# Designing a nanobody against a Bacteroidota endonuclease

This site on a Bacteroidota endonuclease poses a mixed chemical problem. A target helix offers greasy side chains (V77, I78, L81) beside charged ones (K73, D74), strands supply aromatic rings (F9, F49), and a loop from V86 to E90 exposes backbone groups. A binder must cover the hydrocarbon without stranding the polar atoms.

Target: MDIFVYILFSIKDDDRFEFGFASDLETRIKAHNQGLSPLTKNFRPWKLFATKKVETRSQAAIMVKDLRRMKSKDGMVIYMLQNDFVVSKE

Starting nanobody: EVQLQESGGGLVQAGGSLRLSCAASGSTSDINVMGWYRQAPGKQREVVAVIIRGTMIHYVDSVKGRFTISRDNAKNTVYLQMNSLKPEDTAVYYCNVRSLGDGYTSEWGKGTLVTVSS

The two are predicted to dock like this:
Amino acid sequence: MDIFVYILFSIKDDDRFEFGFASDLETRIKAHNQGLSPLTKNFRPWKLFATKKVETRSQAAIMVKDLRRMKSKDGMVIYMLQNDFVVSKE
Amino acid sequence: EVQLQESGGGLVQAGGSLRLSCAASGSTSDINVMGWYRQAPGKQREVVAVIIRGTMIHYVDSVKGRFTISRDNAKNTVYLQMNSLKPEDTAVYYCNVRSLGDGYTSEWGKGTLVTVSS
């Protein structure tokens, strides 16, 4: 079963990002956009920015923690590129 | 498939400038990330500067204010203008492009050596 670390951005505020992991990205993004998470519902809609396929949930959790500790957009972007995230088309 | 041609490396005194170029050819329409990485002897390759989706520009902190990445869309060429060079900038500089067409691909140039003497 594939596990994906994801980075979402808010279309409402494109400097606002959400980090998480899931095995089914489309379902997870749909859930955020349906308002099923209190932390993300007020900044809908959300769009995929980048993903990284990992082997374990432990690896995914570490990466999400690292991403959430970044203090700037530059830091986030550098981290994701250093870790070979796949940047979405648009 | 994308082919990369790098140029512009060399030996320069500290405080000097160099301009690196990377021309991309082949299947370039699906490129969504272009950037420069560098690797100093005994160190891990690090990202230096990147352009994401043609518009989002980001730099590693150590080069901010000194390096400028730019792109010539007509030539499918990315540049790295390196000013105020320091001996710590000595490294092999690599061009990287990432494409999201039929699947994800990542292509690397052969690298160009930049040596900054004191």
């Amino acid at each position: 079963m594939d596990i994906f670390v994801y980075i979402l951005f808010s279309i409402k505020d494109d400097d606002r990002f959400e980090f998480g992991f899931a095995s089914d990205l489309e379902t997870r993004i749909k859930a955020h956009n349906q308002g099923l998470s209190p932390l993300t519902k007020n900044f809908r809609p959300w769009k995929l920015f980048a993903t990284k396929k990992v082997e374990t949930r432990s690896q995914a959790a570490i990466m999400v923690k690292d991403l959430r500790r970044m203090k700037s957009k530059d830091g986030m972007v550098i981290y994701m590129l250093q870790n070979d995230f796949v940047v979405s088309k648009e | 498939e994308v082919q990369l041609q790098e140029s512009g490396g060399g030996l320069v005194q500290a405080g000097g400038s160099l301009r690196l170029s990377c021309a991309a050819s082949g299947s370039t329409s699906d490129i969504n990330v272009m950037g420069w990485y560098r690797q100093a002897p005994g160190k891990q390759r690090e990202v230096v500067a990147v352009i994401i989706r043609g518009t989002m520009i980001h730099y590693v902190d150590s080069v901010k204010g000194r390096f400028t990445i730019s792109r010539d869309n007509a030539k499918n060429t990315v540049y790295l203008q390196m000013n105020s060079l320091k001996p710590e900038d000595t490294a092999v500089y690599y061009c990287n492009v990432r494409s999201l067409g039929d699947g994800y691909t990542s292509e690397w140039g052969k690298g160009t050596l930049v040596t900054v003497s004191s």

Residues are numbered sequentially along each chain, not by an antibody scheme. All structures and outcomes here were computed, and none was measured experimentally. Each mutant was compared with the template, the best design up to that point.

## 1. V50W + I52M

This mutant was expected to be a much weaker binder. In CDR2, V50 had rested against target L81, while I52 grazed the nearby hydrophobic surface. No reliable pose emerged, possibly because tryptophan needed more room than valine's site offered.

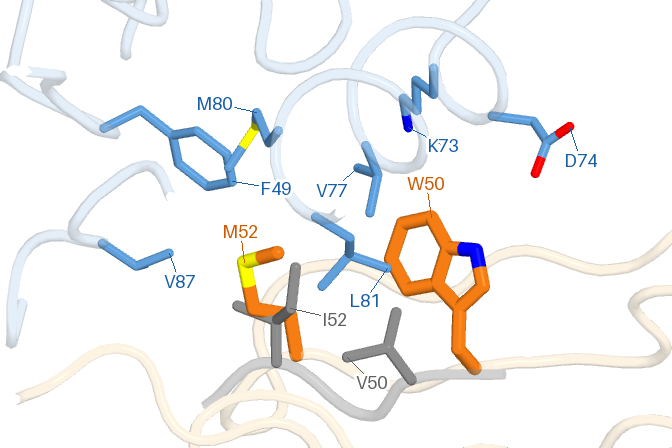
V50W + I52M near target F49, V77 and L81, with old side chains gray, new ones orange and target residues blue. Only one of the repeated predictions is pictured each time, with dashes for its possible hydrogen bonds; a bond that most other predictions lack is treated as absent in the text.

## 2. R53D + Y104L

The pair came out far behind in the prediction. R53 had lain against target F49 and E90 and hydrogen-bonded to S88, while Y104 in CDR3 covered target V86. The mutant could not be placed with confidence. Aspartate near the acidic E90 may have been unfavorable, as may losing the ring at 104.

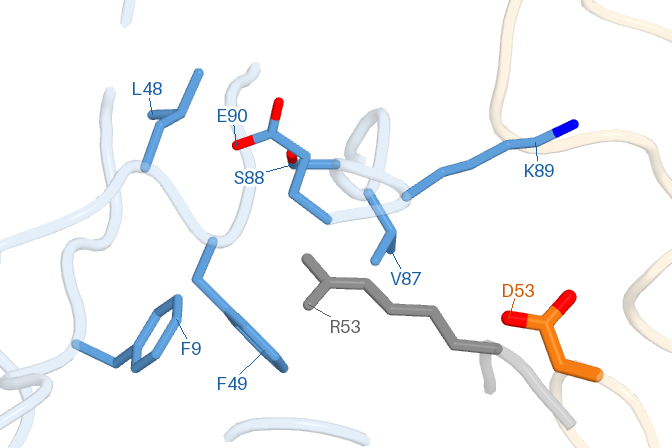
R53D near target F49, S88 and E90.

## 3. N32S + Y104E

Binding was predicted to weaken sharply. In CDR1, N32 had hydrogen-bonded to the backbone of target V87 and S88, but the shorter serine held no lasting contact. E104 only brushed target V86, a poor partner for a carboxylate, and R53 lost a hydrogen bond to target S88.

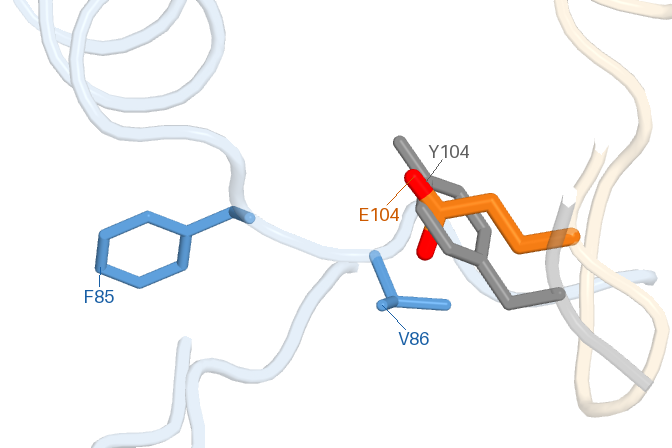
Y104E beside target F85 and V86.

## 4. I52F + R53Y

The mutant ranked far lower. Neighboring rings replaced I52's light contacts and the arginine that bonded to target S88. Crowding was conceivable, but without a trustworthy pose neither change could be singled out.

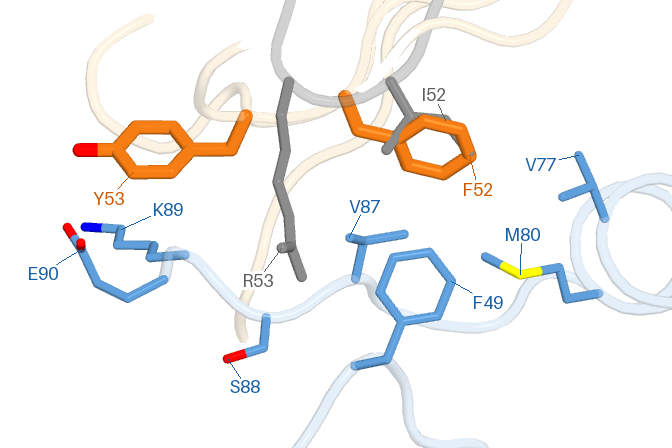
I52F + R53Y near target F49, V77 and S88.

## 5. I52L + R53N

The modelled interface deteriorated. L52 sat more firmly on target V77 and L81, and N53 kept the bond to the S88 backbone while touching K89 and E90. However, position 53 gave up target F49 and its other bond to S88, and binder L100 slipped off S88. These losses apparently outweighed the added packing.

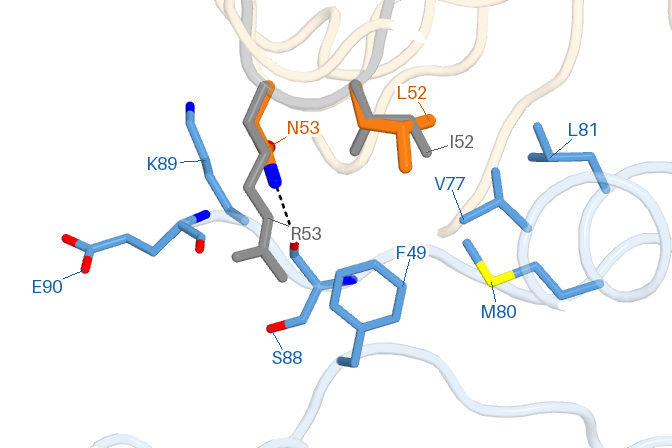
I52L + R53N among target V77, L81, S88 and E90.

## 6. R98K + L100V

These CDR3 changes were predicted to strengthen binding, and the mutant became the template. R98 had hydrogen-bonded to the backbone of target L81 and F85, whereas lysine merely skimmed L81. V100 also touched the target loop more lightly than leucine had. Framework V47 gained packing on target L81, perhaps through a small resettling, but the contacts did not clearly explain the gain.

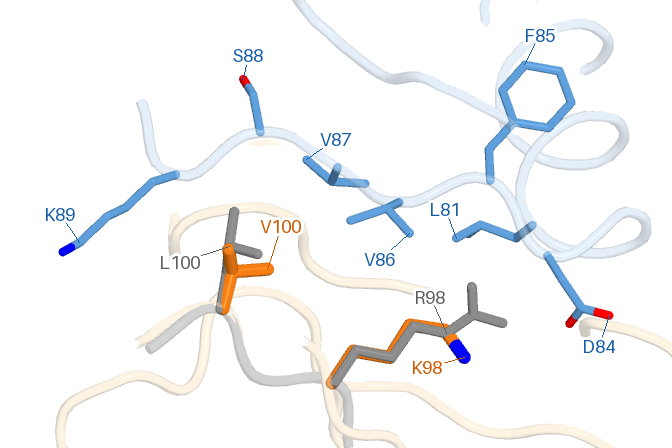
R98K + L100V near target L81, F85 and K89.

## 7. R53Y + M56Q

This mutant came out ahead in the prediction, and both changes were carried forward. Y53 lay along target V87 to E90, retaining the bond to the S88 backbone, and binder V100 settled onto the same loop. That broader coverage plausibly offset Q56's looser contact with target F49 and N32's lost bond to target V87. Tyrosine's acceptance here cast suspicion on I52F in mutant 4, although the templates differed.

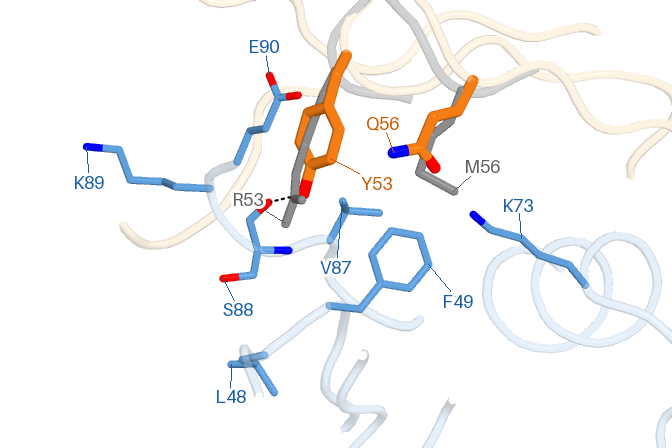
R53Y + M56Q near target F49, K73 and V87 to E90.

## 8. V100Y + Y104M

A much weaker binder was expected from this pair. Y100 covered target V86 and V87 but abandoned S88 and K89, while M104 moved from V86 to D84. Binder G101 lost its backbone bond to target V87. CDR3 seemed to have shifted along the loop.

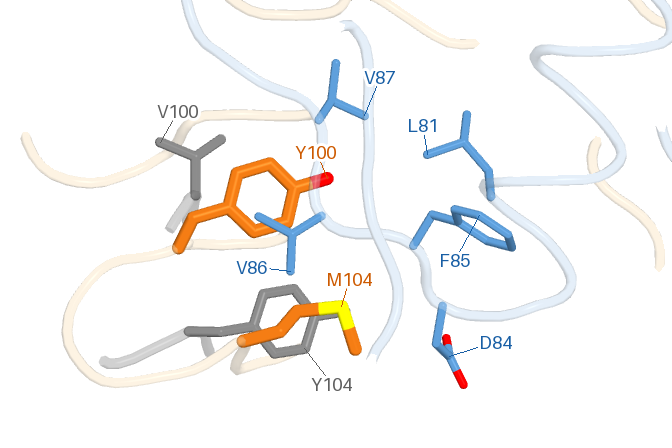
V100Y + Y104M near target D84, V86 and V87, with the old binder laid onto the new pose.

## 9. Y59I + Y104W

The prediction hardly moved, so the template stayed. Position 59 remained marginal to target D74 and I78, and tryptophan covered target V86 as tyrosine had, suggesting that either ring served. N32 gained bonds to the target loop and I52 packed against F49, while V100 and G101 lost loop contacts.

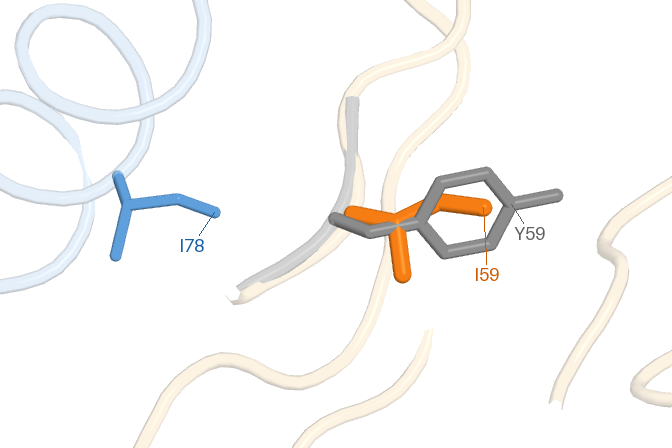
Y59I beside target I78.

## 10. H58Y + Y59V

This combination ranked far below the template. In CDR2, H58 had leaned on target K73 and V77 and hydrogen-bonded to D74, whereas Y59 was peripheral. No dependable pose was found, leaving the cause unresolved.

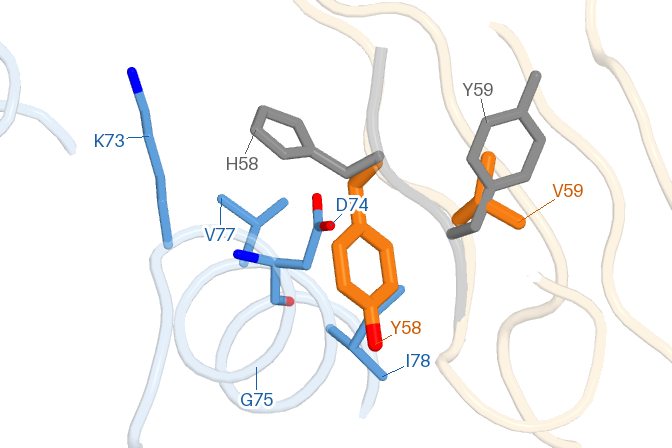
H58Y + Y59V near target K73, D74 and V77, with the mutant laid onto the earlier design's pose.

## 11. Y53R + H58Y

The mutant ranked level with the template and was not adopted. Arginine restored a bond to target S88 but covered less of the loop. Y58 packed on target K73, D74 and V77 without histidine's hydrogen bond, while Y59's backbone bonded to D74, perhaps compensating. Tyrosine at 58 was therefore tolerable in this setting.

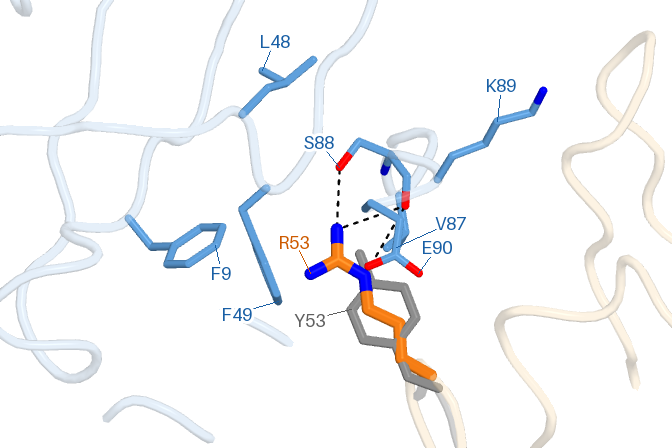
Y53R near target F49, S88 and E90.

## 12. Q56W + Y59M

These changes were predicted to weaken binding greatly. Q56 had only skirted target F49 and K73, and Y59 the helix, yet their replacements left no credible pose. Tryptophan may have been too bulky, though the old contacts offered little explanation.

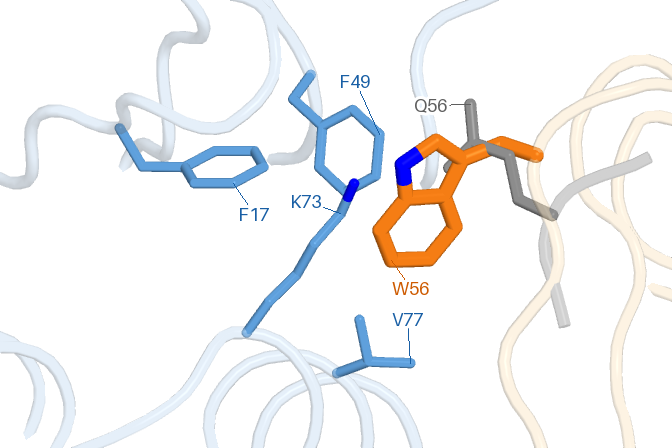
Q56W near target F17, F49 and K73.

## 13. H58N + V100P

The modelled interface neither improved nor deteriorated, and the template stood. Asparagine's amide preserved the hydrogen bond to target D74 and the contact with V77. Proline retained only target K89, and G101 lost its bond to V87, but new bonds from N32 to the loop may have balanced this.

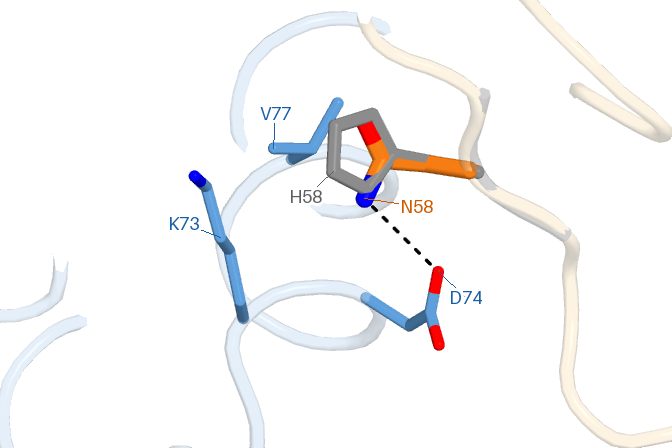
H58N beside target K73, D74 and V77.

## 14. Y53W + G103I

This mutant was expected to be a stronger binder and took over as template. The larger indole reached target F9 and F49 while still contacting V87, K89 and E90 and bonding to the S88 backbone. Q56 gained a bond to target K73, and N32 bonded to the loop as V100 and G101 loosened. Position 103 had no persistent target contact before or after, so tryptophan was the likelier contributor, though it was not tested alone.

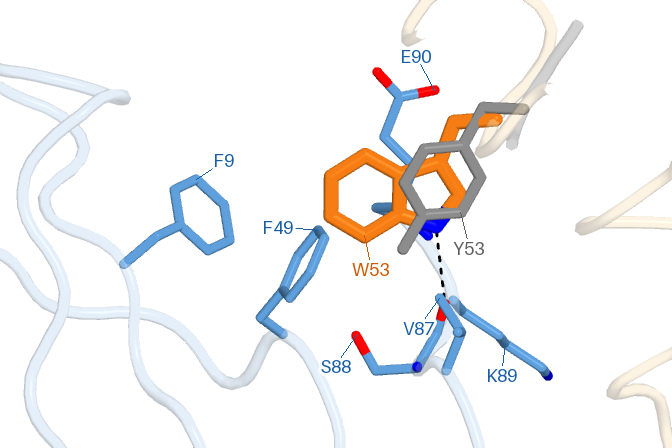
Y53W among target F9, F49 and V87 to E90.

## 15. W53N + H58Y

The pair fell behind in the prediction. Asparagine kept the bond to the target's S88 backbone but left F9, F49, V87 and K89. Y58 behaved as in mutant 11, and Q56 lost its bond to target K73. The hydrogen bond at 53 seemed insufficient without the surrounding packing.

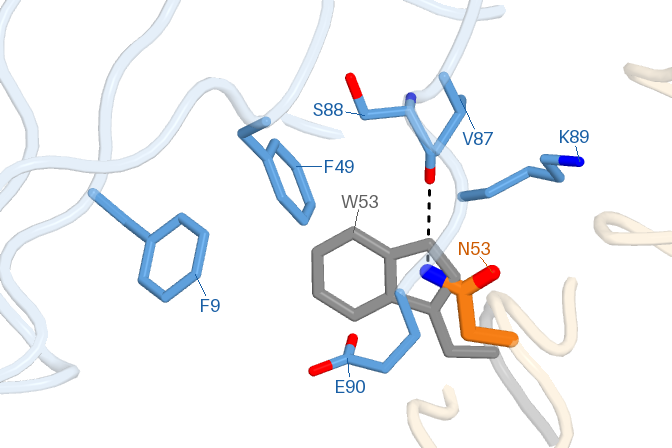
W53N near target F9, F49 and S88.

## 16. N32F + I52L

The mutant ranked lower, leaving the template in place. F32 lay on target V87 to K89, but a phenyl ring could not replace asparagine's hydrogen bonds. L52 added target V77 and Y104 bonded to the V87 backbone, yet W53 lost F9. Covering the loop was probably a poor trade for bonding to it.

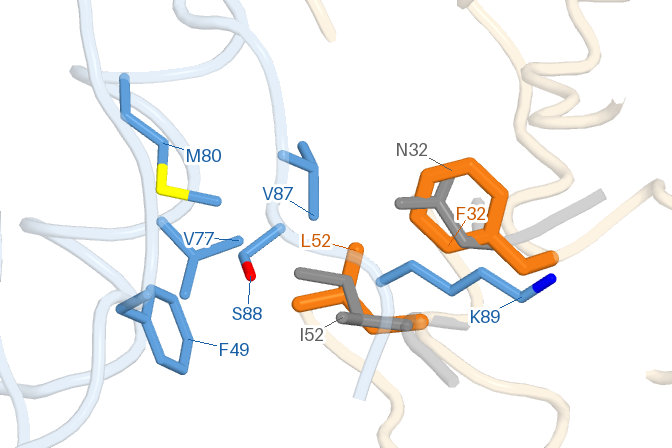
N32F + I52L near target F49, V77, V87 and S88.

## What this target wants

Mutant 14 was the best design overall, carrying R53W + M56Q + R98K + L100V + G103I. It ranked far above the start, with a confidently predicted interface.

Final nanobody: EVQLQESGGGLVQAGGSLRLSCAASGSTSDINVMGWYRQAPGKQREVVAVIIWGTQIHYVDSVKGRFTISRDNAKNTVYLQMNSLKPEDTAVYYCNVKSVGDIYTSEWGKGTLVTVSS

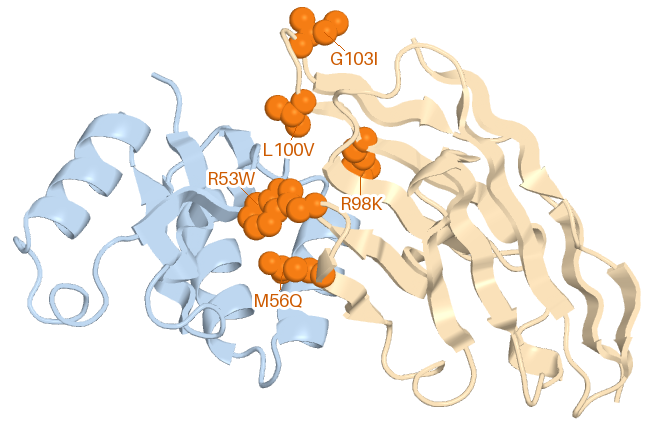
The final complex, with the target pale blue, the binder pale orange and changed side chains as orange spheres.

Against the target's loop and strands, the predictions favored a large aromatic at binder position 53, ideally tryptophan spanning F9, F49 and the loop. They also favored asparagine at 32 for backbone hydrogen bonds, a compact residue at 100, and a ring at 104 over target V86.

Along the target helix, the favored design placed binder V47, V50 and V60 against I78 or L81. Binder Q56 bonded to target K73, H58 bonded to D74 (asparagine also served), and K64 formed a salt bridge with D74.

The predictions argued against short polar residues at 53, non-aromatic residues at 104, replacing N32 or I52, and bulky rings at 50, 56 or 100. Because every mutant paired its changes, these preferences remain inferences.